Design review of a minibinder against a bacterial GNAT family N-acetyltransferase

The surface covered on this bacterial GNAT family N-acetyltransferase ran along an exposed strand near the N-terminus, across a neighboring helix with both hydrophobic and acidic side chains, and onto nearby loops. The binder was a 66-residue miniprotein of helices and strands. All structures and binding effects described here were computed, and none was measured.

Target sequence: MRAGGKYALVPIREEDMQAIRIWRNDQIDVLRQRAPLSEEDQRRYYERVVRPSFDDPKPDLILFSYLLDGVLIGYGGLTHIDWDAERAEVSFLLETARTADEKRYADEFGIFLRMLQDVAFGDLGLNRLFAETYDIRPHHVAVLEQNGFEPEGRLRQHVKIRGRFVDALVHGCLKAWWERERSVLER

Starting binder sequence: MEELRLLAIIQADGEDDSDDAAVAEAERLIKELGLKGIVRIVYRTKSGKVYYFRYHKKKLRYYYVR

Co-folded model of the target and the binder:
């Protein structure tokens, strides 16, 4: 057993999909999801969207199961991948029970963001990651900004949540910034 | 881009600075998680040494230390 734990991003696993469905339904207000997902909805999503993406040489979606010491704690990855523009959107969701502890959230989302940057910039050759965050999640926004993302804009009244208009915040992260940080650390 | 869609990345901490300990842990994790594609492993020791391993099809292809 090792101090600090073992965090992993592995290709999203079929056996994780129903846990992910439950977490998405629990946290629906922070997601673009418009209605709760049934078990059948999630099974169809896996069969029609996730599994075929493994066979696509240029997928628009690359998802990971997020593990701590082999145990599923969340999921996420790259969505809306544009290979010509070399950019992708960040997707992330932590197990619902883990979101209550702000320090744990900051640590685990931060680790996820850094590992995702290594994949996107170091292995996939992308140039840019971006994220859209509803302006009801100041802690989530702070973690992005502490982990290589910079604010780029505010989409005013972009969504409606429980009858109220809410802004969306846009952040970006560039390969050049990631490369600069690596160069400093190697000194 | 072949097989990059099956990429996994693992970060692990250890107390032992030896190459052998780092390799043994990397191979244990690959087996435990059933990873078949490209696997990047970052192994950090308490002394601050960081190993970066790249495995493909369960074979170590290269590594470097920082």
């Amino acid at each position: 057993m090792r101090a600090g734990g073992k965090y992993a991003l592995v290709p999203i696993r079929e056996e994780d999909m129903q846990a992910i469905r439950i977490w998405r339904n629990d946290q629906i207000d922070v997601l673009r999801q418009r209605a709760p997902l049934s078990e059948e909805d999630q099974r169809r999503y896996y069969e029609r969207v996730v599994r075929p993406s493994f066979d696509d040489p240029k997928p628009d979606l690359i998802l990971f199961s997020y593990l701590l010491d082999g145990v599923l704690i969340g999921y996420g990855g790259l969505t809306h991948i544009d290979w010509d523009a070399e950019r992708a959107e960040v997707s992330f969701l932590l197990e619902t029970a883990r979101t209550a502890d702000e320090k744990r959230y900051a640590d685990e989302f931060g680790i996820f963001l850094r590992m995702l940057q290594d994949v996107a910039f170091g292995d996939l050759g992308l140039n840019r990651l971006f994220a859209e965050t509803y302006d009801i999640r100041p802690h989530h926004v702070a973690v992005l900004e502490q982990n290589g993302f910079e604010p780029e804009g505010r989409l005013r009244q972009h969504v409606k949540i429980r009858g109220r208009f809410v802004d969306a915040l846009v952040h970006g992260c560039l390969k050049a910034w990631w490369e600069r940080e690596r160069s400093v650390l190697e000194r | 881009m072949e097989e990059l869609r099956l990429l996994a990345i693992i970060q692990a901490d250890g107390e032992d600075d030896s190459d052998d300990a780092a390799v043994a842990e990397a191979e244990r994790l690959i087996k435990e998680l059933g990873l078949k594609g490209i696997v990047r492993i970052v192994y950090r020791t308490k002394s601050g040494k960081v190993y970066y391993f790249r495995y493909h099809k369960k074979k170590l292809r290269y590594y470097y230390v920082r």

In the starting model, the binder's first strand paired with the target through backbone hydrogen bonds, binder I9 to target L9 and binder Q11 to target Y7. Binder L4 and L7 lay against the patch formed by target V119, D123 and L124, while binder R40 and R54 formed salt bridges with D123. Each round made one substitution in the template, meaning the best design up to that point.

Round 1 changed R to G at position 40, in the binder's second strand, and computed binding went down sharply. The arginine had rested against target D123 and paired with its charge, whereas the glycine variant could not be placed reliably on the target. Losing the salt bridge was a likely cause, although glycine may also have loosened the strand. The starting design remained the template.

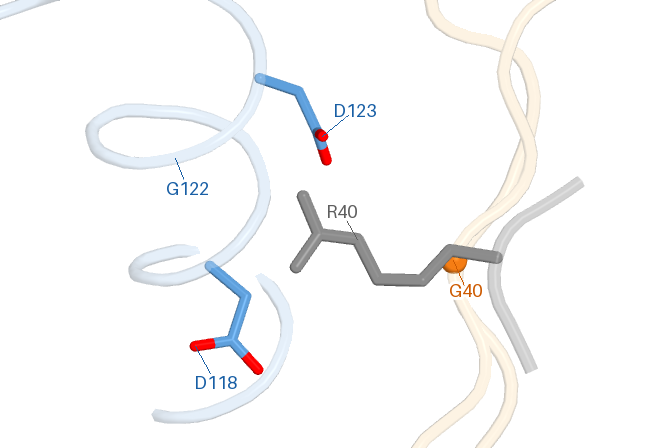
R to G at binder position 40 near target D118, G122 and D123, with the old side chain in gray, the new one in orange and target residues in blue. Throughout, dashed lines are the polar contacts of just the one model drawn; the description keeps to bonds found in a majority of the models.

Round 2 substituted A to P at position 8, in the first strand, and was predicted to be severely damaging. The alanine had touched target V10, and with proline no dependable binding mode emerged. Proline lacks an amide hydrogen and restricts the backbone, so it probably distorted the strand just beside its pairing with the target. The alanine stayed.

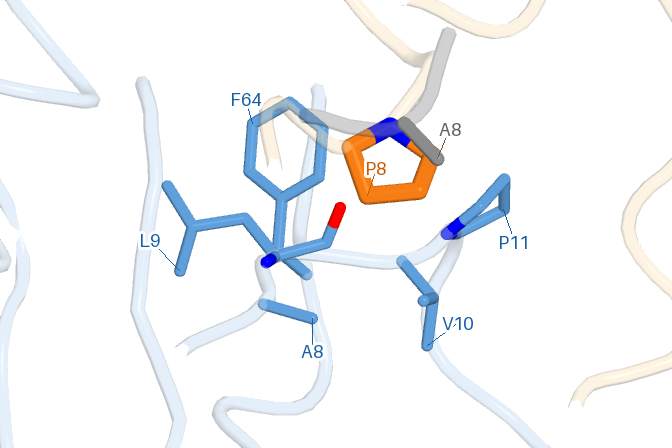
A to P at binder position 8, with the variant laid onto the earlier design's pose beside target A8, L9, V10, P11 and F64.

In round 3, G to D at position 14 sent computed binding far down. This glycine, further along the first strand, had no consistent contact with the target, and the variant's placement was uncertain, so contacts did not explain the loss. The binder's own fold may have needed glycine's flexibility or lack of charge. The substitution was dropped.

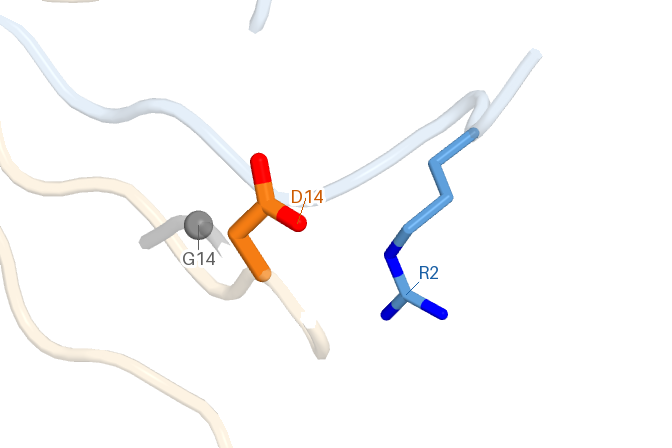
G to D at binder position 14, shown with target R2.

Round 4 tried R to Q at position 28, in the second helix, and was predicted to be damaging. The arginine had sat close to the like charge of target K6, while glutamine made no lasting contact. Elsewhere, binder L7 lost target D123, binder R44 approached the like charge of target R2, and binder Y63 gained a hydrogen bond to target R182. Relieving an apparent repulsion thus brought no net benefit, and the template kept R28.

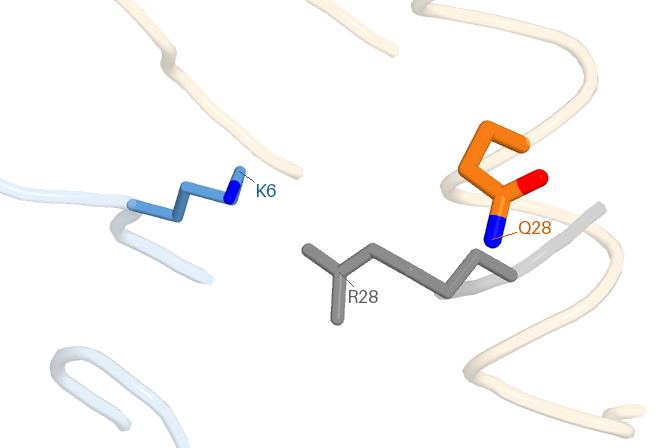
R to Q at binder position 28, shown with target K6.

With R to H at position 40 in round 5, computed binding fell steeply. The salt bridge to target D123 gave way to a complex that could not be modelled with confidence. Histidine is shorter than arginine and mostly neutral, which, together with the glycine result, suggested a need for reach and positive charge. The template was unchanged.

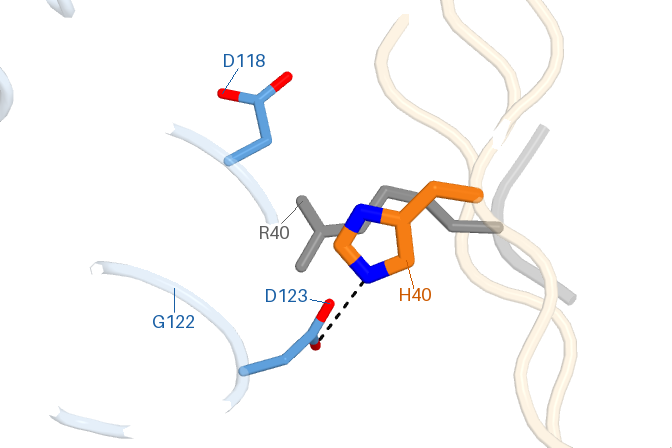
R to H at binder position 40, near target D118, G122 and D123.

Round 6 changed I to A at position 9, in the first strand, and was predicted to be advantageous. Isoleucine had pressed against target L9, M115 and D118. Alanine kept the backbone hydrogen bond to L9 and the contact with M115. Around it, binder L7 gained target L124, binder Q11 gained target I111 and binder R40 gained target D118, while binder A8 and I10 drew away from target V10 and A8, respectively. The smaller side chain probably let the binder settle closer to the target helix. This variant became the template.

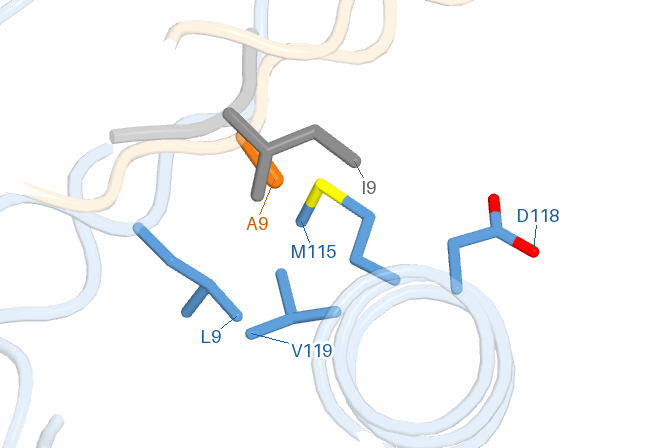
I to A at binder position 9, among target L9, M115, D118 and V119.

Round 7, A to I at position 8, brought a large drop in computed binding. Alanine had only grazed target L9, V10 and P11; isoleucine grazed target A8 instead, and the binder shifted on the surface. Binder L7 lost target L124, and binder L35 lost target V10. The branched side chain apparently did not fit the original arrangement, and alanine was retained.

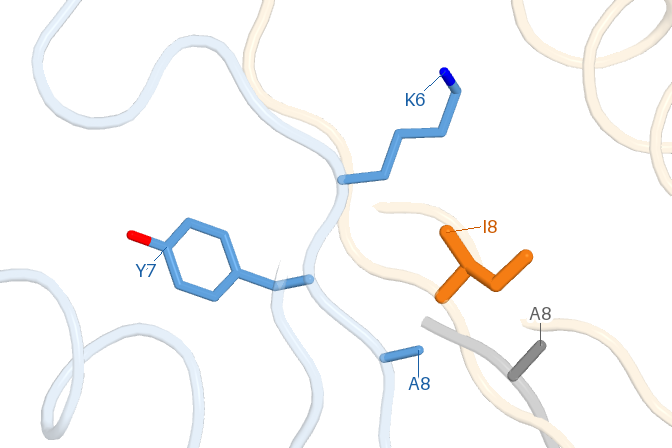
A to I at binder position 8, with the old binder laid onto the new pose beside target K6, Y7 and A8.

In round 8, A to Q at position 12 was predicted to be strongly damaging. Both residues lay against target K6 from the first strand. Binder I10 also reached K6 in the variant, while binder L35 lost target V10. These modest changes did not account well for so large an effect, though crowding along the paired strand was possible. The template kept A12.

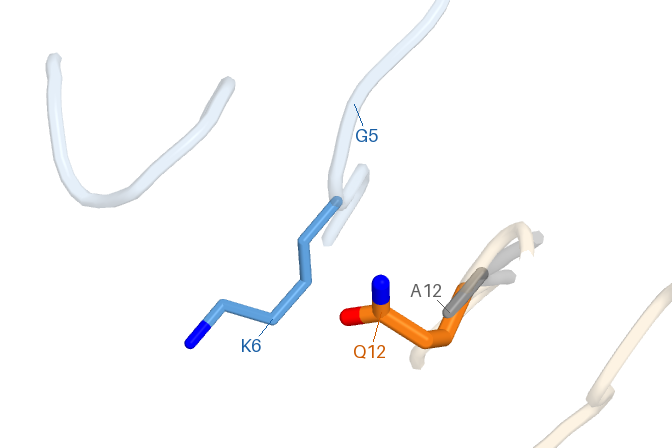
A to Q at binder position 12, beside target G5 and K6.

Round 9 substituted R to Q at position 5, in the first helix, and computed binding went up. Arginine had leaned on target F54 and hydrogen-bonded to its backbone. Glutamine touched target S53 and F54 and bonded to the backbones of S53 and L61. Binder Y63 also gained a hydrogen bond to target R182 and contact with E186. An amide can both donate and accept hydrogen bonds, which plausibly suited these exposed backbone groups. Q5 joined A9 in the template.

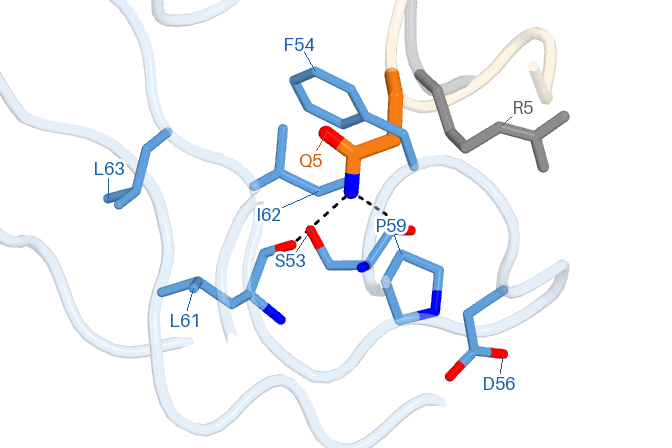
R to Q at binder position 5, with target residues including S53, F54, D56 and L61.

Round 10 changed E to S at position 2, also in the first helix, and was predicted to be advantageous. Glutamate had made a backbone hydrogen bond with target F54 and lain against D55 and P57. Serine merely brushed F54, and binder L4 gained target P59. Removing a negative charge beside target D55 may have outweighed the lost contacts. S2 was carried forward with Q5 and A9.

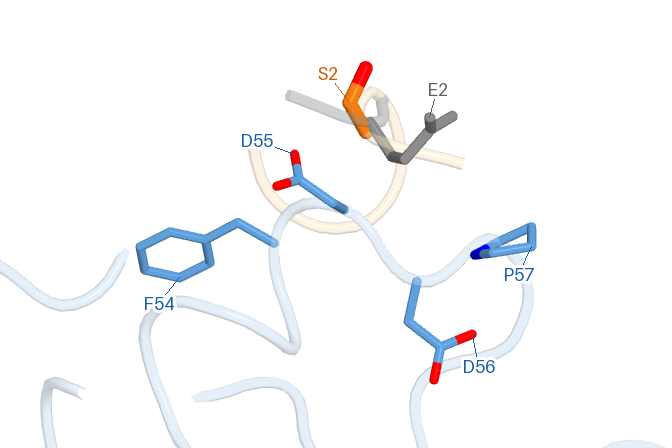
E to S at binder position 2, near target F54, D55, D56 and P57.

In round 11, L to I at position 7, in the loop before the first strand, was predicted to be tolerated, with computed binding about level. Isoleucine kept leucine's contacts with target V119 and L124 but lost D123, and binder V65 gained target E186. Either aliphatic shape seemed able to cover this hydrophobic patch. With no clear gain, the template kept leucine.

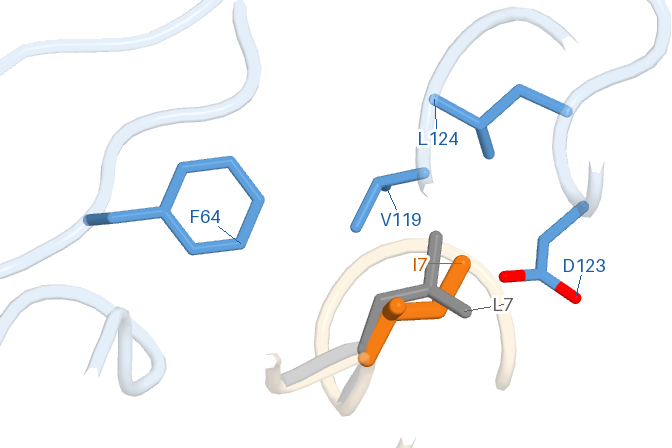
L to I at binder position 7, among target F64, V119, D123 and L124.

Round 12 tried Q to W at position 5, and computed binding went down. Tryptophan spread across target I12, S53, F54, L61, I62 and L63 and still bonded to the S53 backbone. However, glutamine's hydrogen bond to L61 disappeared, as did the contact of binder Y63 with target E186. Matching the backbone's polar groups appeared to matter more here than covering extra surface, and Q5 stayed.

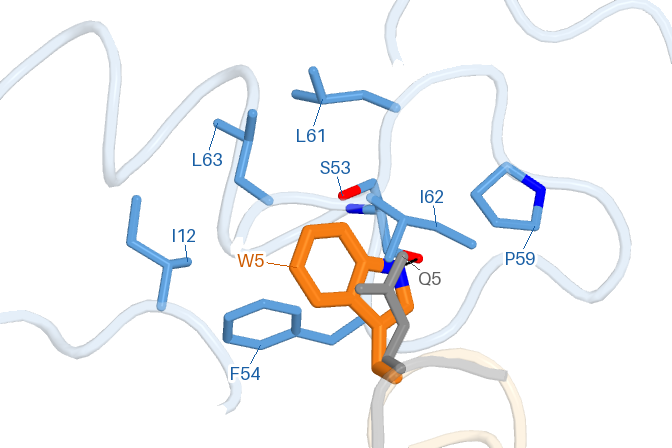
Q to W at binder position 5, with target I12, S53, F54, P59 and L61 to L63.

Round 13, L to I at position 33 in the second helix, was predicted to be damaging. Leucine had lightly touched target A8, V10 and L67, whereas isoleucine only skimmed V10. Binder L35 moved from target V10 to P11, and binder R40 lost a hydrogen bond to the target G122 backbone. Target K6 gained a salt bridge with binder E32 and contact with binder I10, evidently without compensating. The substitution was set aside.

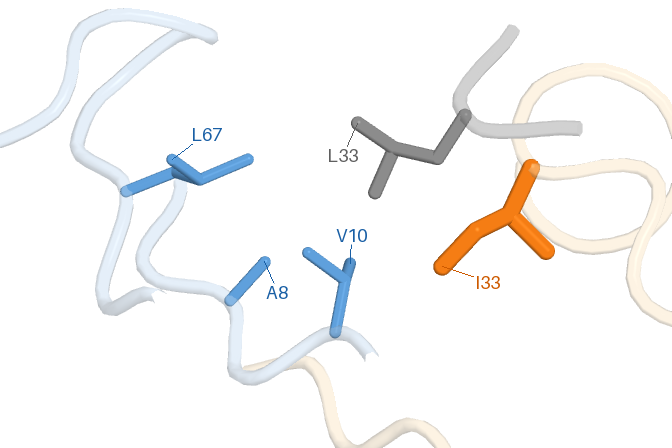
L to I at binder position 33, near target A8, V10 and L67.

With L to V at position 33 in round 14, computed binding again went down. Valine kept none of leucine's light contacts consistently. Binder L35 once more traded target V10 for P11, while binder A8 gained target V10 and binder I38 gained target D123. Isoleucine and valine both branch near the backbone and favor helices less than leucine, so both may have disturbed this helix and the following loop. L33 remained.

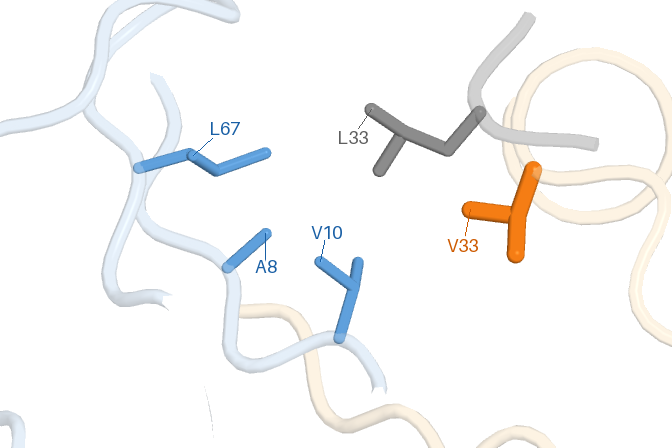
L to V at binder position 33, near target A8, V10 and L67.

Round 15 changed A to W at position 9 and was predicted to be severely damaging. Tryptophan preserved the backbone bond to target L9 and extended alanine's M115 contact to D118 and V119. Binder A8, Q11 and E25 gained contacts too, but binder L4 lost target P59 and W83, and binder L7 lost target L124. Since alanine had also outperformed isoleucine, bulk here probably propped the binder away from its preferred seating. A9 was retained.

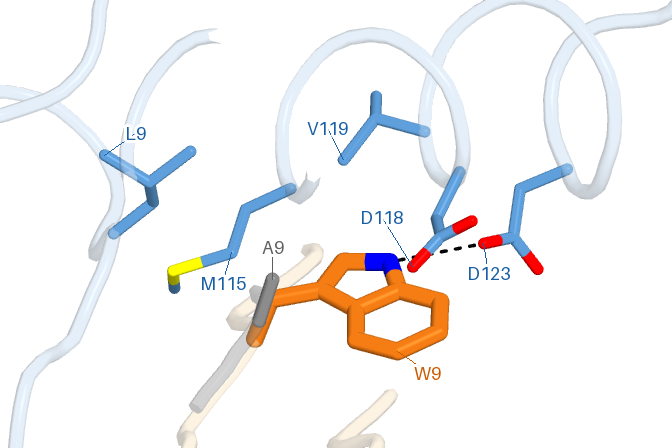
A to W at binder position 9, among target L9, M115, D118, V119 and D123.

In round 16, R to K at position 40 lowered computed binding. Arginine had lain along target D118, G122 and D123, bonding to the G122 backbone as well as pairing with D123. Lysine kept the D123 contact and salt bridge but bonded to the D118 backbone instead. Binder L4 lost target P59, and binder L7 lost target V119. The loss was milder than glycine or histidine had caused in the starting design, suggesting that charge did part of the work and arginine's broad guanidinium group added to it. R40 stayed.

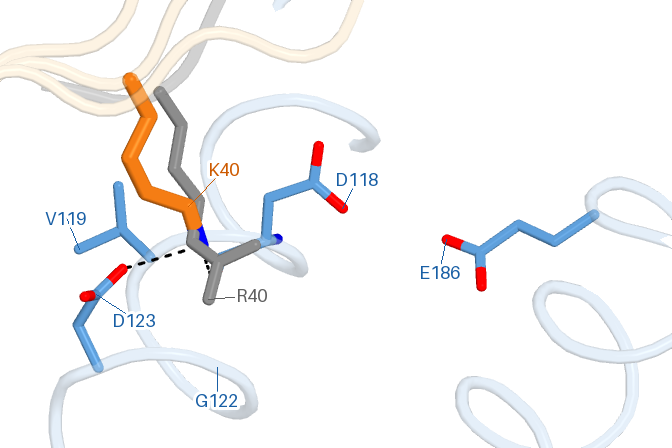
R to K at binder position 40, with target D118, V119, G122, D123 and E186.

The best design overall was the template from round 10, carrying E to S at position 2, R to Q at position 5 and I to A at position 9. Its computed binding was far above that of the start, and its interface was modelled with confidence.

Final binder sequence: MSELQLLAAIQADGEDDSDDAAVAEAERLIKELGLKGIVRIVYRTKSGKVYYFRYHKKKLRYYYVR

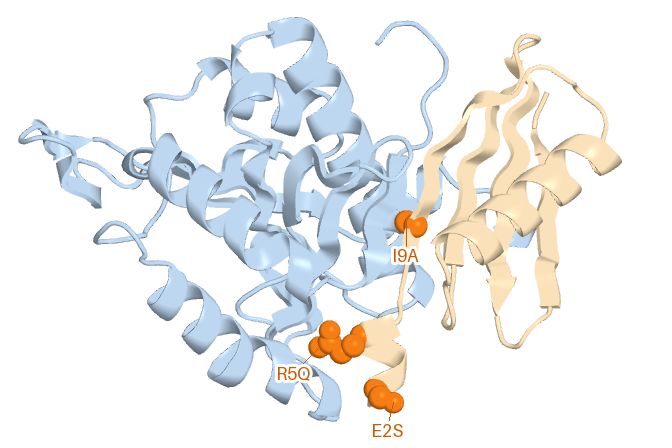
The whole final complex, with the target in pale blue, the binder in pale orange and side chains that differ from the start as orange spheres.

The predictions favored a binder that paired its backbone at positions 9 and 11 with target L9 and Y7 and kept small residues along that strand: alanine at 8, 9 and 12, and glycine at 14. At target G122 and D123 they favored arginine at binder position 40, and over target V119 and L124 either leucine or isoleucine at position 7. In the first helix, they preferred glutamine at 5 for the backbone of target S53 and L61, and serine over glutamate at 2. Binder L4, L35, R54 and Y63 also contributed contacts but were never varied. The changes to avoid, by these predictions, were bulk or proline at the small strand positions, aspartate at 14, tryptophan at 5, glutamine at 28, isoleucine or valine in place of leucine at 33, and replacement of R40, even by lysine.